The target is a DUF493 domain-containing protein from Cytophagales.

Target sequence: MAERENRYASFREKLEIEYTWPSAYTFKFIVPQGNEEKVRELFPESEVLEKKSSKGNYTSLTARVMAESSDAIIEVYVRAQHIEGLIAL

Starting nanobody, numbered sequentially along the chain: EVQLVESGGGLVQAGGSLRLSCVASGISFLKNNVAWYRQPPGNERDWVATINEGGTYYADSVKGRFTVSRDNAKNTLYLQMNSLEPEDTATYYCWDFFNLIWGQGTLVTVSS

The predicted pose of the binder on its target:
Amino acid sequence: MAERENRYASFREKLEIEYTWPSAYTFKFIVPQGNEEKVRELFPESEVLEKKSSKGNYTSLTARVMAESSDAIIEVYVRAQHIEGLIAL
Amino acid sequence: EVQLVESGGGLVQAGGSLRLSCVASGISFLKNNVAWYRQPPGNERDWVATINEGGTYYADSVKGRFTVSRDNAKNTLYLQMNSLEPEDTATYYCWDFFNLIWGQGTLVTVSS
């Protein structure tokens, strides 16, 4: 359906201006304790660096990936929207 | 089309306060993950605060000084910034995670 293409058109344009594909892209997410595995599942072939918050209630996860296109990046964010309590940085 | 427009930035003395607003238009629903970020001059964009269905969340550097809130009827996100420090100087951006859209930014300058 064209709805996804229309919704993300502005973000896709900004990515196309800032990047030439393929390119390294860094994802940073914060999740409640217990949801780290769901974030790691977004990046099955990439190393994910984890840092716990000072109180341990949240974990910051950083993944640097070699992205093939703007749509590859958008797909990660779309999948991440299903992770409860996730904060995208 | 979804647009986010920030306002309320300006020049303020250290120890002062500002309230930023981000007005959303064209949003098809209002229950999404919305956040404030800031980009200090010459530096990367940093996360400041988020409001979502789970509550409010803050970066350690602003916790206790900044408060994020939302008025869903007005499609407006707010950031109340108190006890401002020169290190808070940055362009502040509003972010809608559902639509993956940034606002234009509003500049906050905190003078010593």
């Amino acid at each position: 359906m064209a709805e996804r293409e229309n919704r993300y058109a502005s973000f896709r344009e900004k990515l196309e201006i800032e990047y030439t594909w393929p390119s390294a892209y860094t994802f940073k997410f914060i999740v409640p304790q217990g949801n780290e595995e769901k974030v790691r599942e977004l990046f099955p072939e990439s190393e994910v660096l984890e840092k716990k918050s000072s109180k341990g209630n949240y974990t910051s996860l950083t993944a640097r990936v070699m992205a093939e296109s703007s749509d590859a990046i958008i797909e990660v964010y779309v999948r991440a929207q299903h992770i409860e309590g996730l904060i995208a940085l | 089309e979804v647009q986010l427009v920030e306002s309320g930035g300006g020049l303020v003395q250290a120890g002062g306060s500002l309230r930023l607003s981000c007005v959303a238009s064209g949003i098809s629903f209002l229950k999404n993950n919305v956040a404030w970020y800031r980009q200090p001059p010459g530096n990367e964009r940093d996360w400041v605060a988020t409001i979502n269905e789970g509550g409010t969340y803050y970066a350690d550097s602003v916790k206790g000084r900044f408060t994020v809130s939302r008025d869903n009827a007005k499609n407006t996100l707010y950031l109340q910034m108190n006890s401002l420090e020169p290190e808070d100087t940055a362009t502040y951006y509003c972010w809608d995670f559902f639509n993956l859209i940034w606002g234009q930014g509003t500049l906050v300058t905190v003078s010593s």

Every structure and effect here comes from comparing computer predictions, not from measurement.

What does Phe97Trp do to the binder's affinity for the target?

It lowers predicted affinity relative to the template, meaning the best design so far. In CDR3, Phe97 nestles among target Tyr77, Ala80, Gln81, Leu86 and Ala88, and its backbone hydrogen-bonds to Gln81. The variant has no reliable pose, perhaps because the larger indole fits poorly.

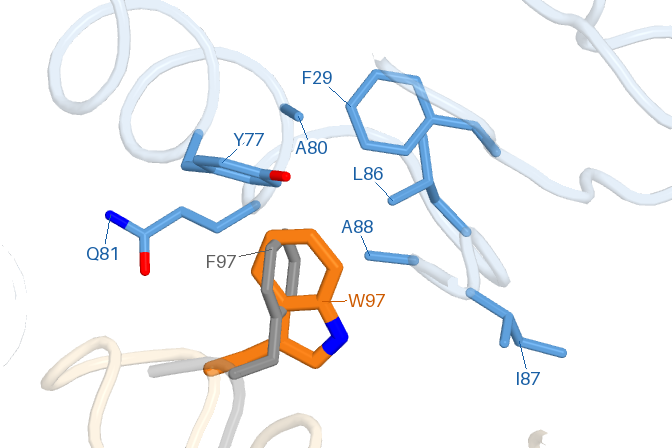
Phe97Trp, with the old side chain gray, the new one orange, and target residues including Tyr77, Gln81 and Leu86 blue. Only one of the repeated predictions is pictured each time, with dashes for its possible hydrogen bonds; the description keeps to bonds found in a majority of the models.

Does Phe98Tyr leave binding intact?

Yes, predicted binding is essentially untouched, and the template stays. Either CDR3 ring rests against target Arg7 while the backbone bonds to target Gln81, so the hydroxyl appears to add little.

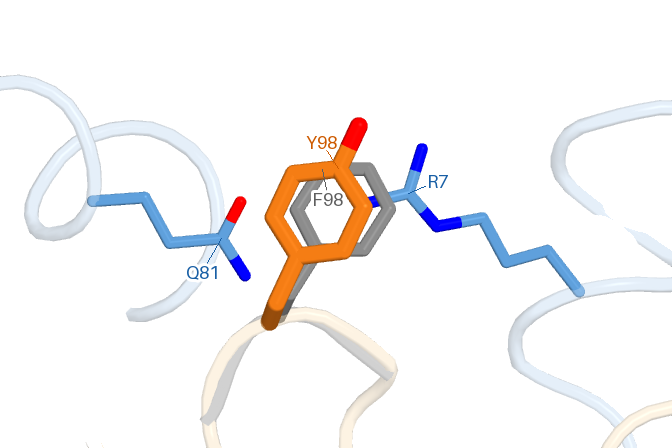
Phe98Tyr beside target Arg7 and Gln81.

How would you characterise the impact of Tyr57Gly with Phe98Tyr on the bound state?

The modelled bound state is destabilised, with no dependable pose. Since Phe98Tyr alone is neutral, the likely cause is losing the CDR2 ring that lies against target Tyr58 and Ile87.

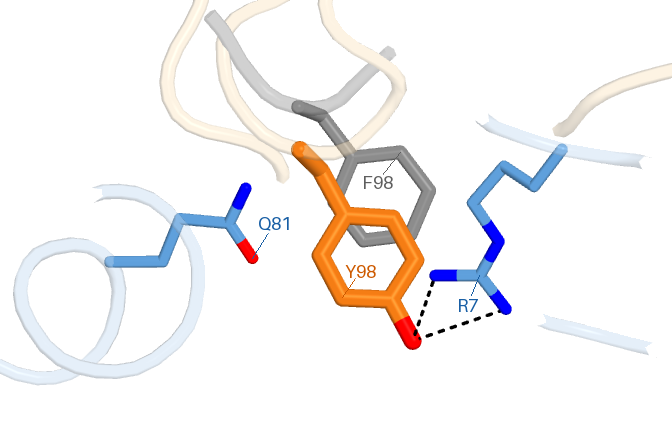
This variant's Phe98Tyr substitution, with target Arg7 and Gln81.

Would one anticipate the Ser28Thr variant to bind less well than the template?

No, comparable binding is predicted, and the substitution is not kept. Neither side chain at this CDR1 position makes lasting contact with the target.

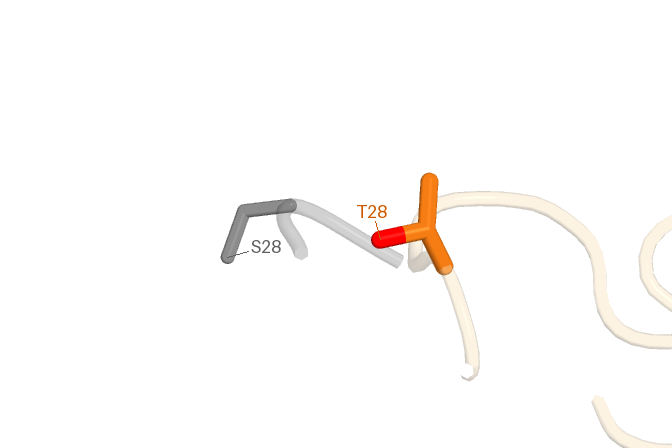
Ser28Thr, with the old binder laid onto the new pose and no target residue close enough to draw.

Is the variant with Phe29Ile and Phe97Trp expected to keep, gain or lose binding?

It is expected to lose binding, and cannot be placed confidently. The binder's Phe29, in CDR1, has no steady target contact, so suspicion falls on Trp97, already unfavourable alone.

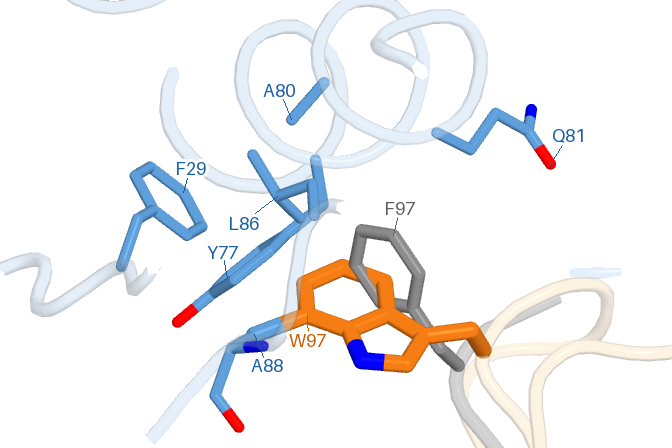
Phe97Trp among target Phe29, Tyr77, Gln81 and Leu86.

What is the verdict on Glu53Ser with Phe97Trp: tighter, looser or the same?

Looser, by prediction, and the pose is again uncertain. Glu53 in CDR2 has no stable partner to lose, and disturbing Phe97's packing could account for the result.

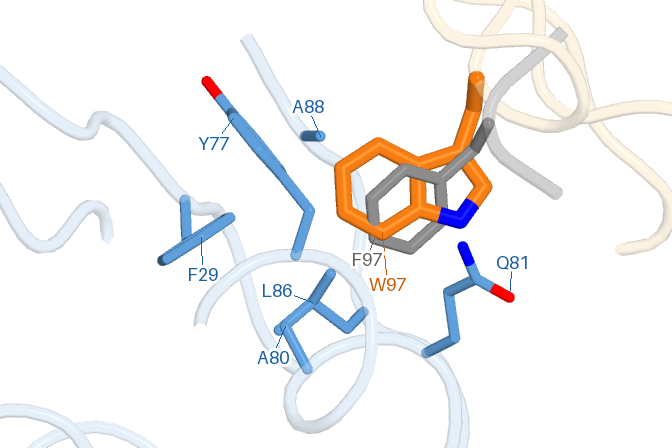
Phe97Trp near target Tyr77, Ala80 and Ala88.

What do Asn52Phe and Leu100Asn do to affinity?

They lower predicted affinity and leave no trustworthy pose. Asn52 in CDR2 only grazes target Gly85, Leu86 and Ile87, whereas Leu100 in CDR3 sits against target Tyr8, Phe11, Ile74 and Tyr77. A polar amide probably suits that hydrophobic patch poorly, though the new ring at 52 may contribute.

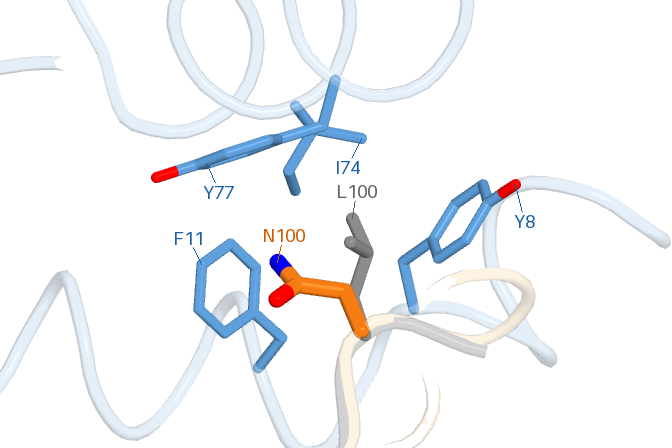
Leu100Asn laid onto the earlier design's pose, with target Tyr8, Phe11, Ile74 and Tyr77.

Do Asn99Gly and Leu100Thr leave binding intact?

No, they impair predicted binding, and no clear pose emerges. Asn99 merely brushes target Arg7 and Tyr8. Threonine may cover less of Leu100's hydrophobic patch, and glycine may loosen CDR3, but the effects cannot be separated.

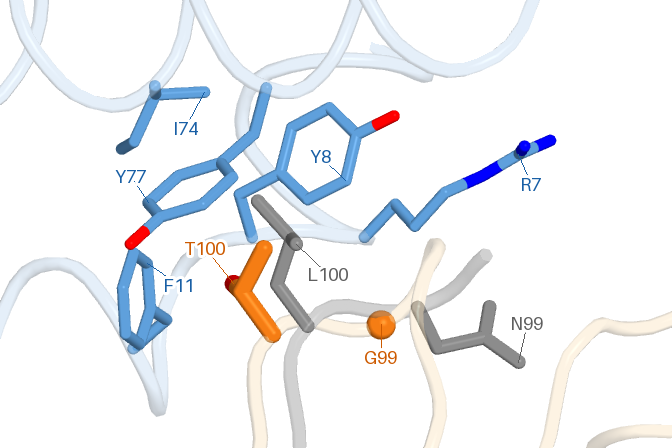
Asn99Gly and Leu100Thr laid onto the earlier design's pose, with target Arg7, Tyr8, Phe11, Ile74 and Tyr77.

How does Trp95Phe affect the bound state?

The modelled bound state is greatly stabilised, and this variant becomes the template. Both rings at this CDR3 position contact target Phe11. The binder's framework Trp102 now reaches Phe11 too, while its Phe98 leaves target Arg7. The smaller ring may let neighbouring side chains settle around Phe11.

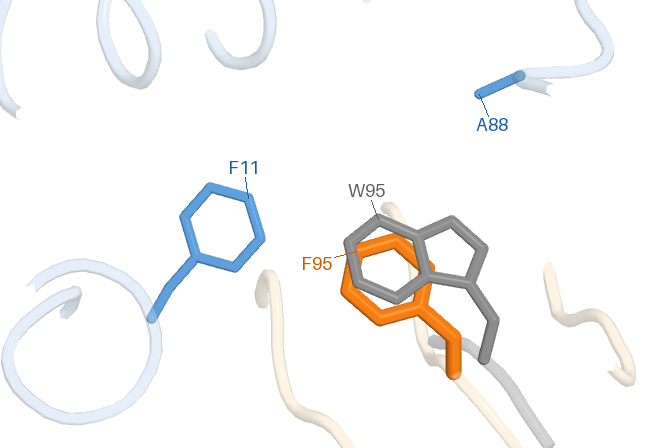
Trp95Phe with target Phe11 and Ala88.

Would one anticipate the Phe97Leu variant to bind less well than the template?

Yes, weaker binding is predicted. Leucine keeps the backbone hydrogen bond to target Gln81 but loses the ring's packing against target Tyr77, Ala80, Gln81, Leu86 and Ala88. Hydrophobicity alone seems insufficient without a broad, flat ring.

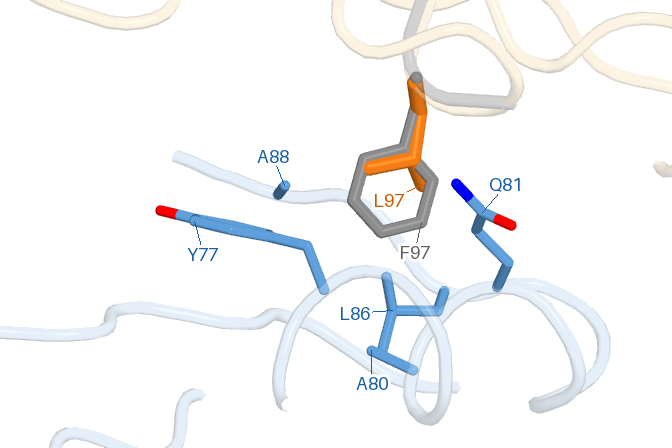
Phe97Leu amid target Tyr77, Ala80, Gln81, Leu86 and Ala88.

Should the variant with Phe98Asn and Asn99Tyr keep, gain or lose binding?

It is predicted to gain binding, and both substitutions enter the template. Asn98 gives up packing against target Gln81 but keeps the backbone bond to it and adds another to target Arg7. Tyr99 leans on Arg7, which Asn99 hardly reached. These gains may outweigh the binder's Trp102 leaving target Phe11, though neither substitution can be credited alone.

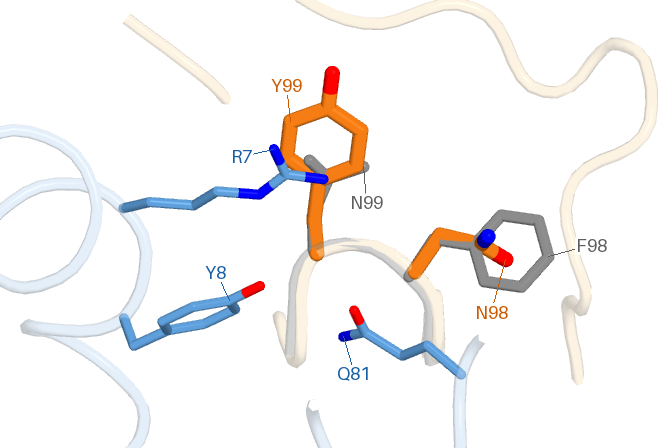
Phe98Asn and Asn99Tyr with target Arg7, Tyr8 and Gln81.

On this template, is binding with Phe97Trp tighter, looser or the same?

Looser, as modelled. Trp97 retains the backbone bond and contact with target Tyr77 and Ala88, but no longer packs against target Ala80, Gln81 or Leu86. The bigger ring seems to sit less snugly.

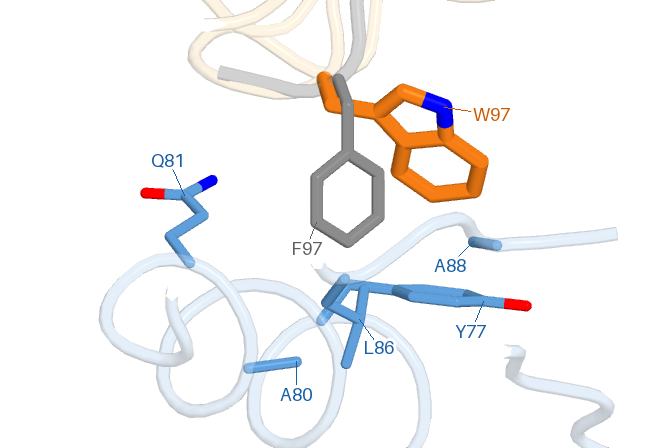
Phe97Trp beside target Tyr77, Ala80, Gln81, Leu86 and Ala88.

What do Phe95Trp and Phe97Trp together do to affinity?

They sharply lower predicted affinity, leaving no reliable pose. The rings facing target Phe11 and the site around target Tyr77 both grow, and single substitutions already favour phenylalanine at each position.

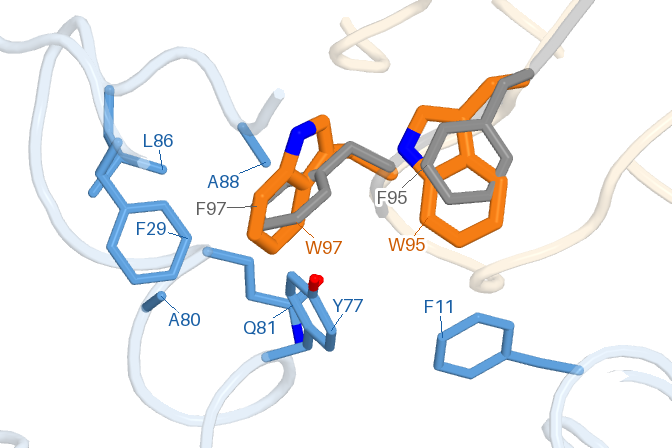
Phe95Trp and Phe97Trp with target residues including Phe11, Tyr77 and Leu86.

Do Phe97Trp and Tyr99Asn leave binding intact?

No, they severely impair predicted binding. Trp97 trades target Ala80 for target Phe29, Asn99 hydrogen-bonds to target Arg7 instead of packing against it, and the binder's Tyr57 loses target Tyr58. These modest shifts do not readily explain so large a drop.

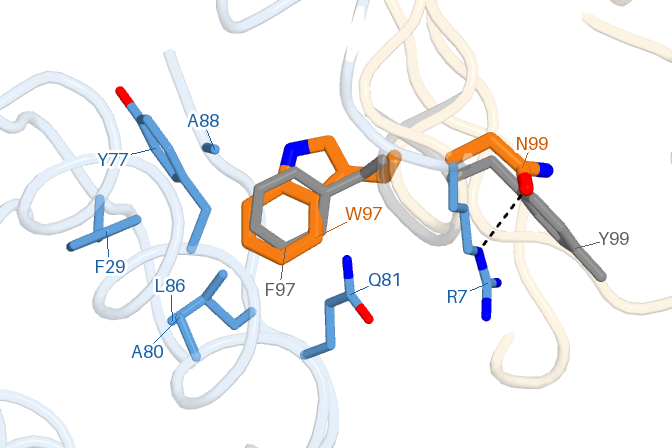
Phe97Trp and Tyr99Asn with target residues including Arg7, Phe29 and Tyr77.

How would you characterise the impact of Glu53Ser with Tyr99Asn?

The modelled bound state is stabilised, and this variant becomes the template. Ser53 hydrogen-bonds to target Glu84, where Glu53 had no steady partner, and Asn99 replaces packing on target Arg7 with a hydrogen bond. The binder's Asn52 now rests on target Gly85 and bonds to the backbone of Gly85 and Leu86. Removing a negative charge near Glu84 plausibly lets CDR2 approach, although neither substitution is tested alone.

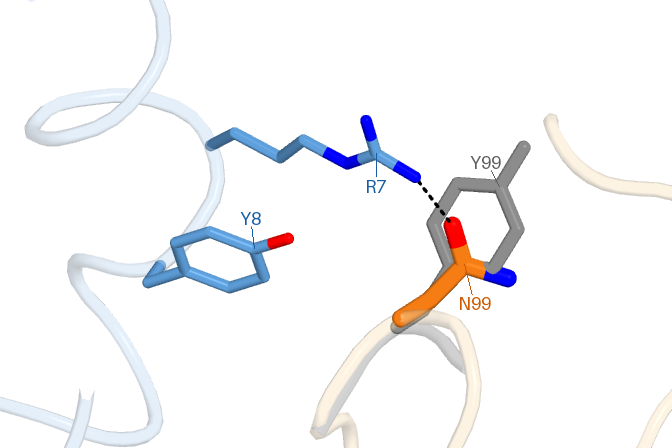
Tyr99Asn beside target Arg7 and Tyr8.

Would one now anticipate a Phe97Trp variant to bind less well than the template?

Yes, weaker binding is predicted. Trp97 keeps its backbone bond but again forfeits packing against target Ala80, Gln81 and Leu86. The binder's Ser53 also loses its bond to target Glu84, suggesting that the misfit spreads to CDR2.

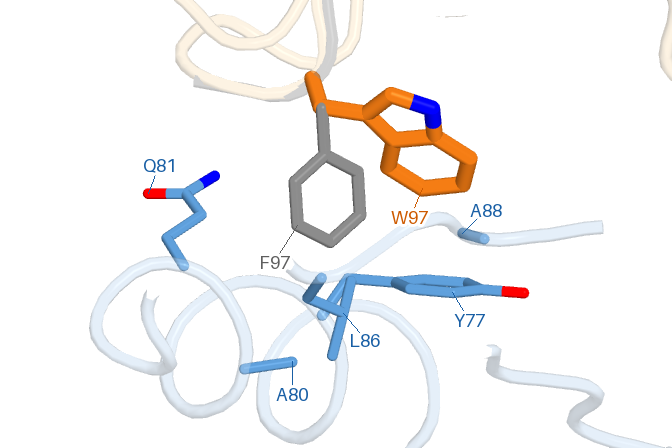
Phe97Trp with target residues including Ala80, Gln81 and Leu86.

Is the variant with Tyr57Phe and Leu100His expected to keep, gain or lose binding?

It is expected to lose a great deal, and has no convincing pose. In the template, Tyr57 contacts target Tyr58 and Ile87, while Leu100 meets target Tyr8, Phe11 and Tyr77. Polar histidine in that hydrophobic patch is the likelier cause, though the missing hydroxyl at 57 may matter too.

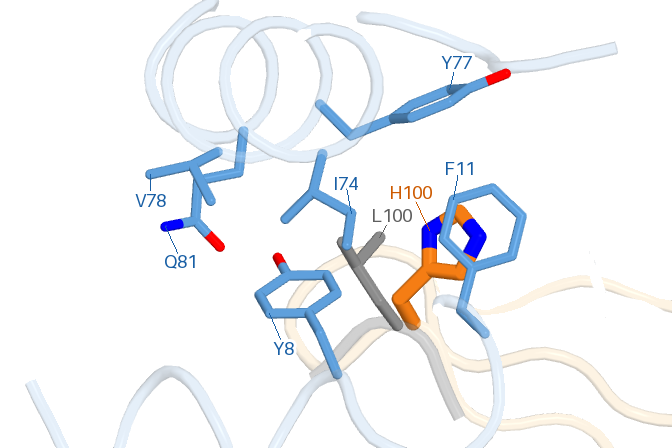
Leu100His among target residues including Tyr8, Phe11, Ile74 and Tyr77.

Which design comes out best overall?

It carries Glu53Ser, Trp95Phe and Phe98Asn, with position 99 back to asparagine. Its interface is confidently modelled, and its predicted binding is far better than the starting design's.

Final sequence: EVQLVESGGGLVQAGGSLRLSCVASGISFLKNNVAWYRQPPGNERDWVATINSGGTYYADSVKGRFTVSRDNAKNTLYLQMNSLEPEDTATYYCFDFNNLIWGQGTLVTVSS

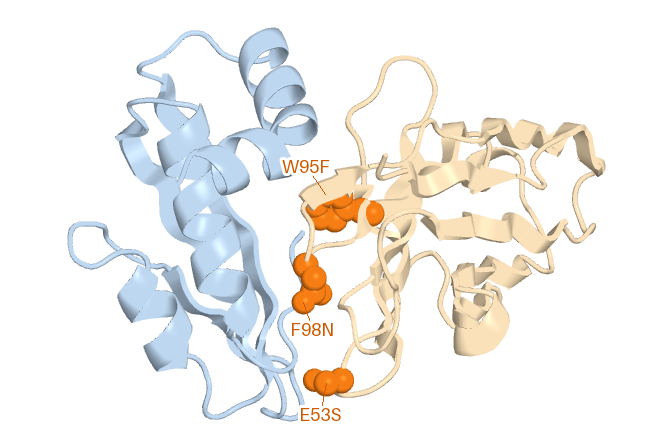
The final complex, with the target pale blue, the binder pale orange and side chains that differ from the start as orange spheres.

What does this target want from a binder?

The predictions favour a closely fitted hydrophobic CDR3: Phe95 against target Phe11, Phe97 among target Tyr77, Ala80, Gln81, Leu86 and Ala88, and Leu100 against target Tyr8, Phe11 and Tyr77. Around this core they favour small polar residues, though the evidence comes from paired substitutions: Ser53 bonding to target Glu84, Asn52 to the adjoining target backbone, Asn99 to target Arg7, and Asn98 through its backbone to target Gln81.

The binder's Tyr57 appears worth keeping against target Tyr58 and Ile87. Its Asn33, Tyr37, Trp47 and Thr50 hold target Leu86 to Leu89, and its Trp102 meets target Phe11 and Lys14, but these positions are never varied.

The predictions disfavour tryptophan at binder positions 95 and 97 and leucine at 97, and, less directly, glycine at 57 and polar side chains at 100.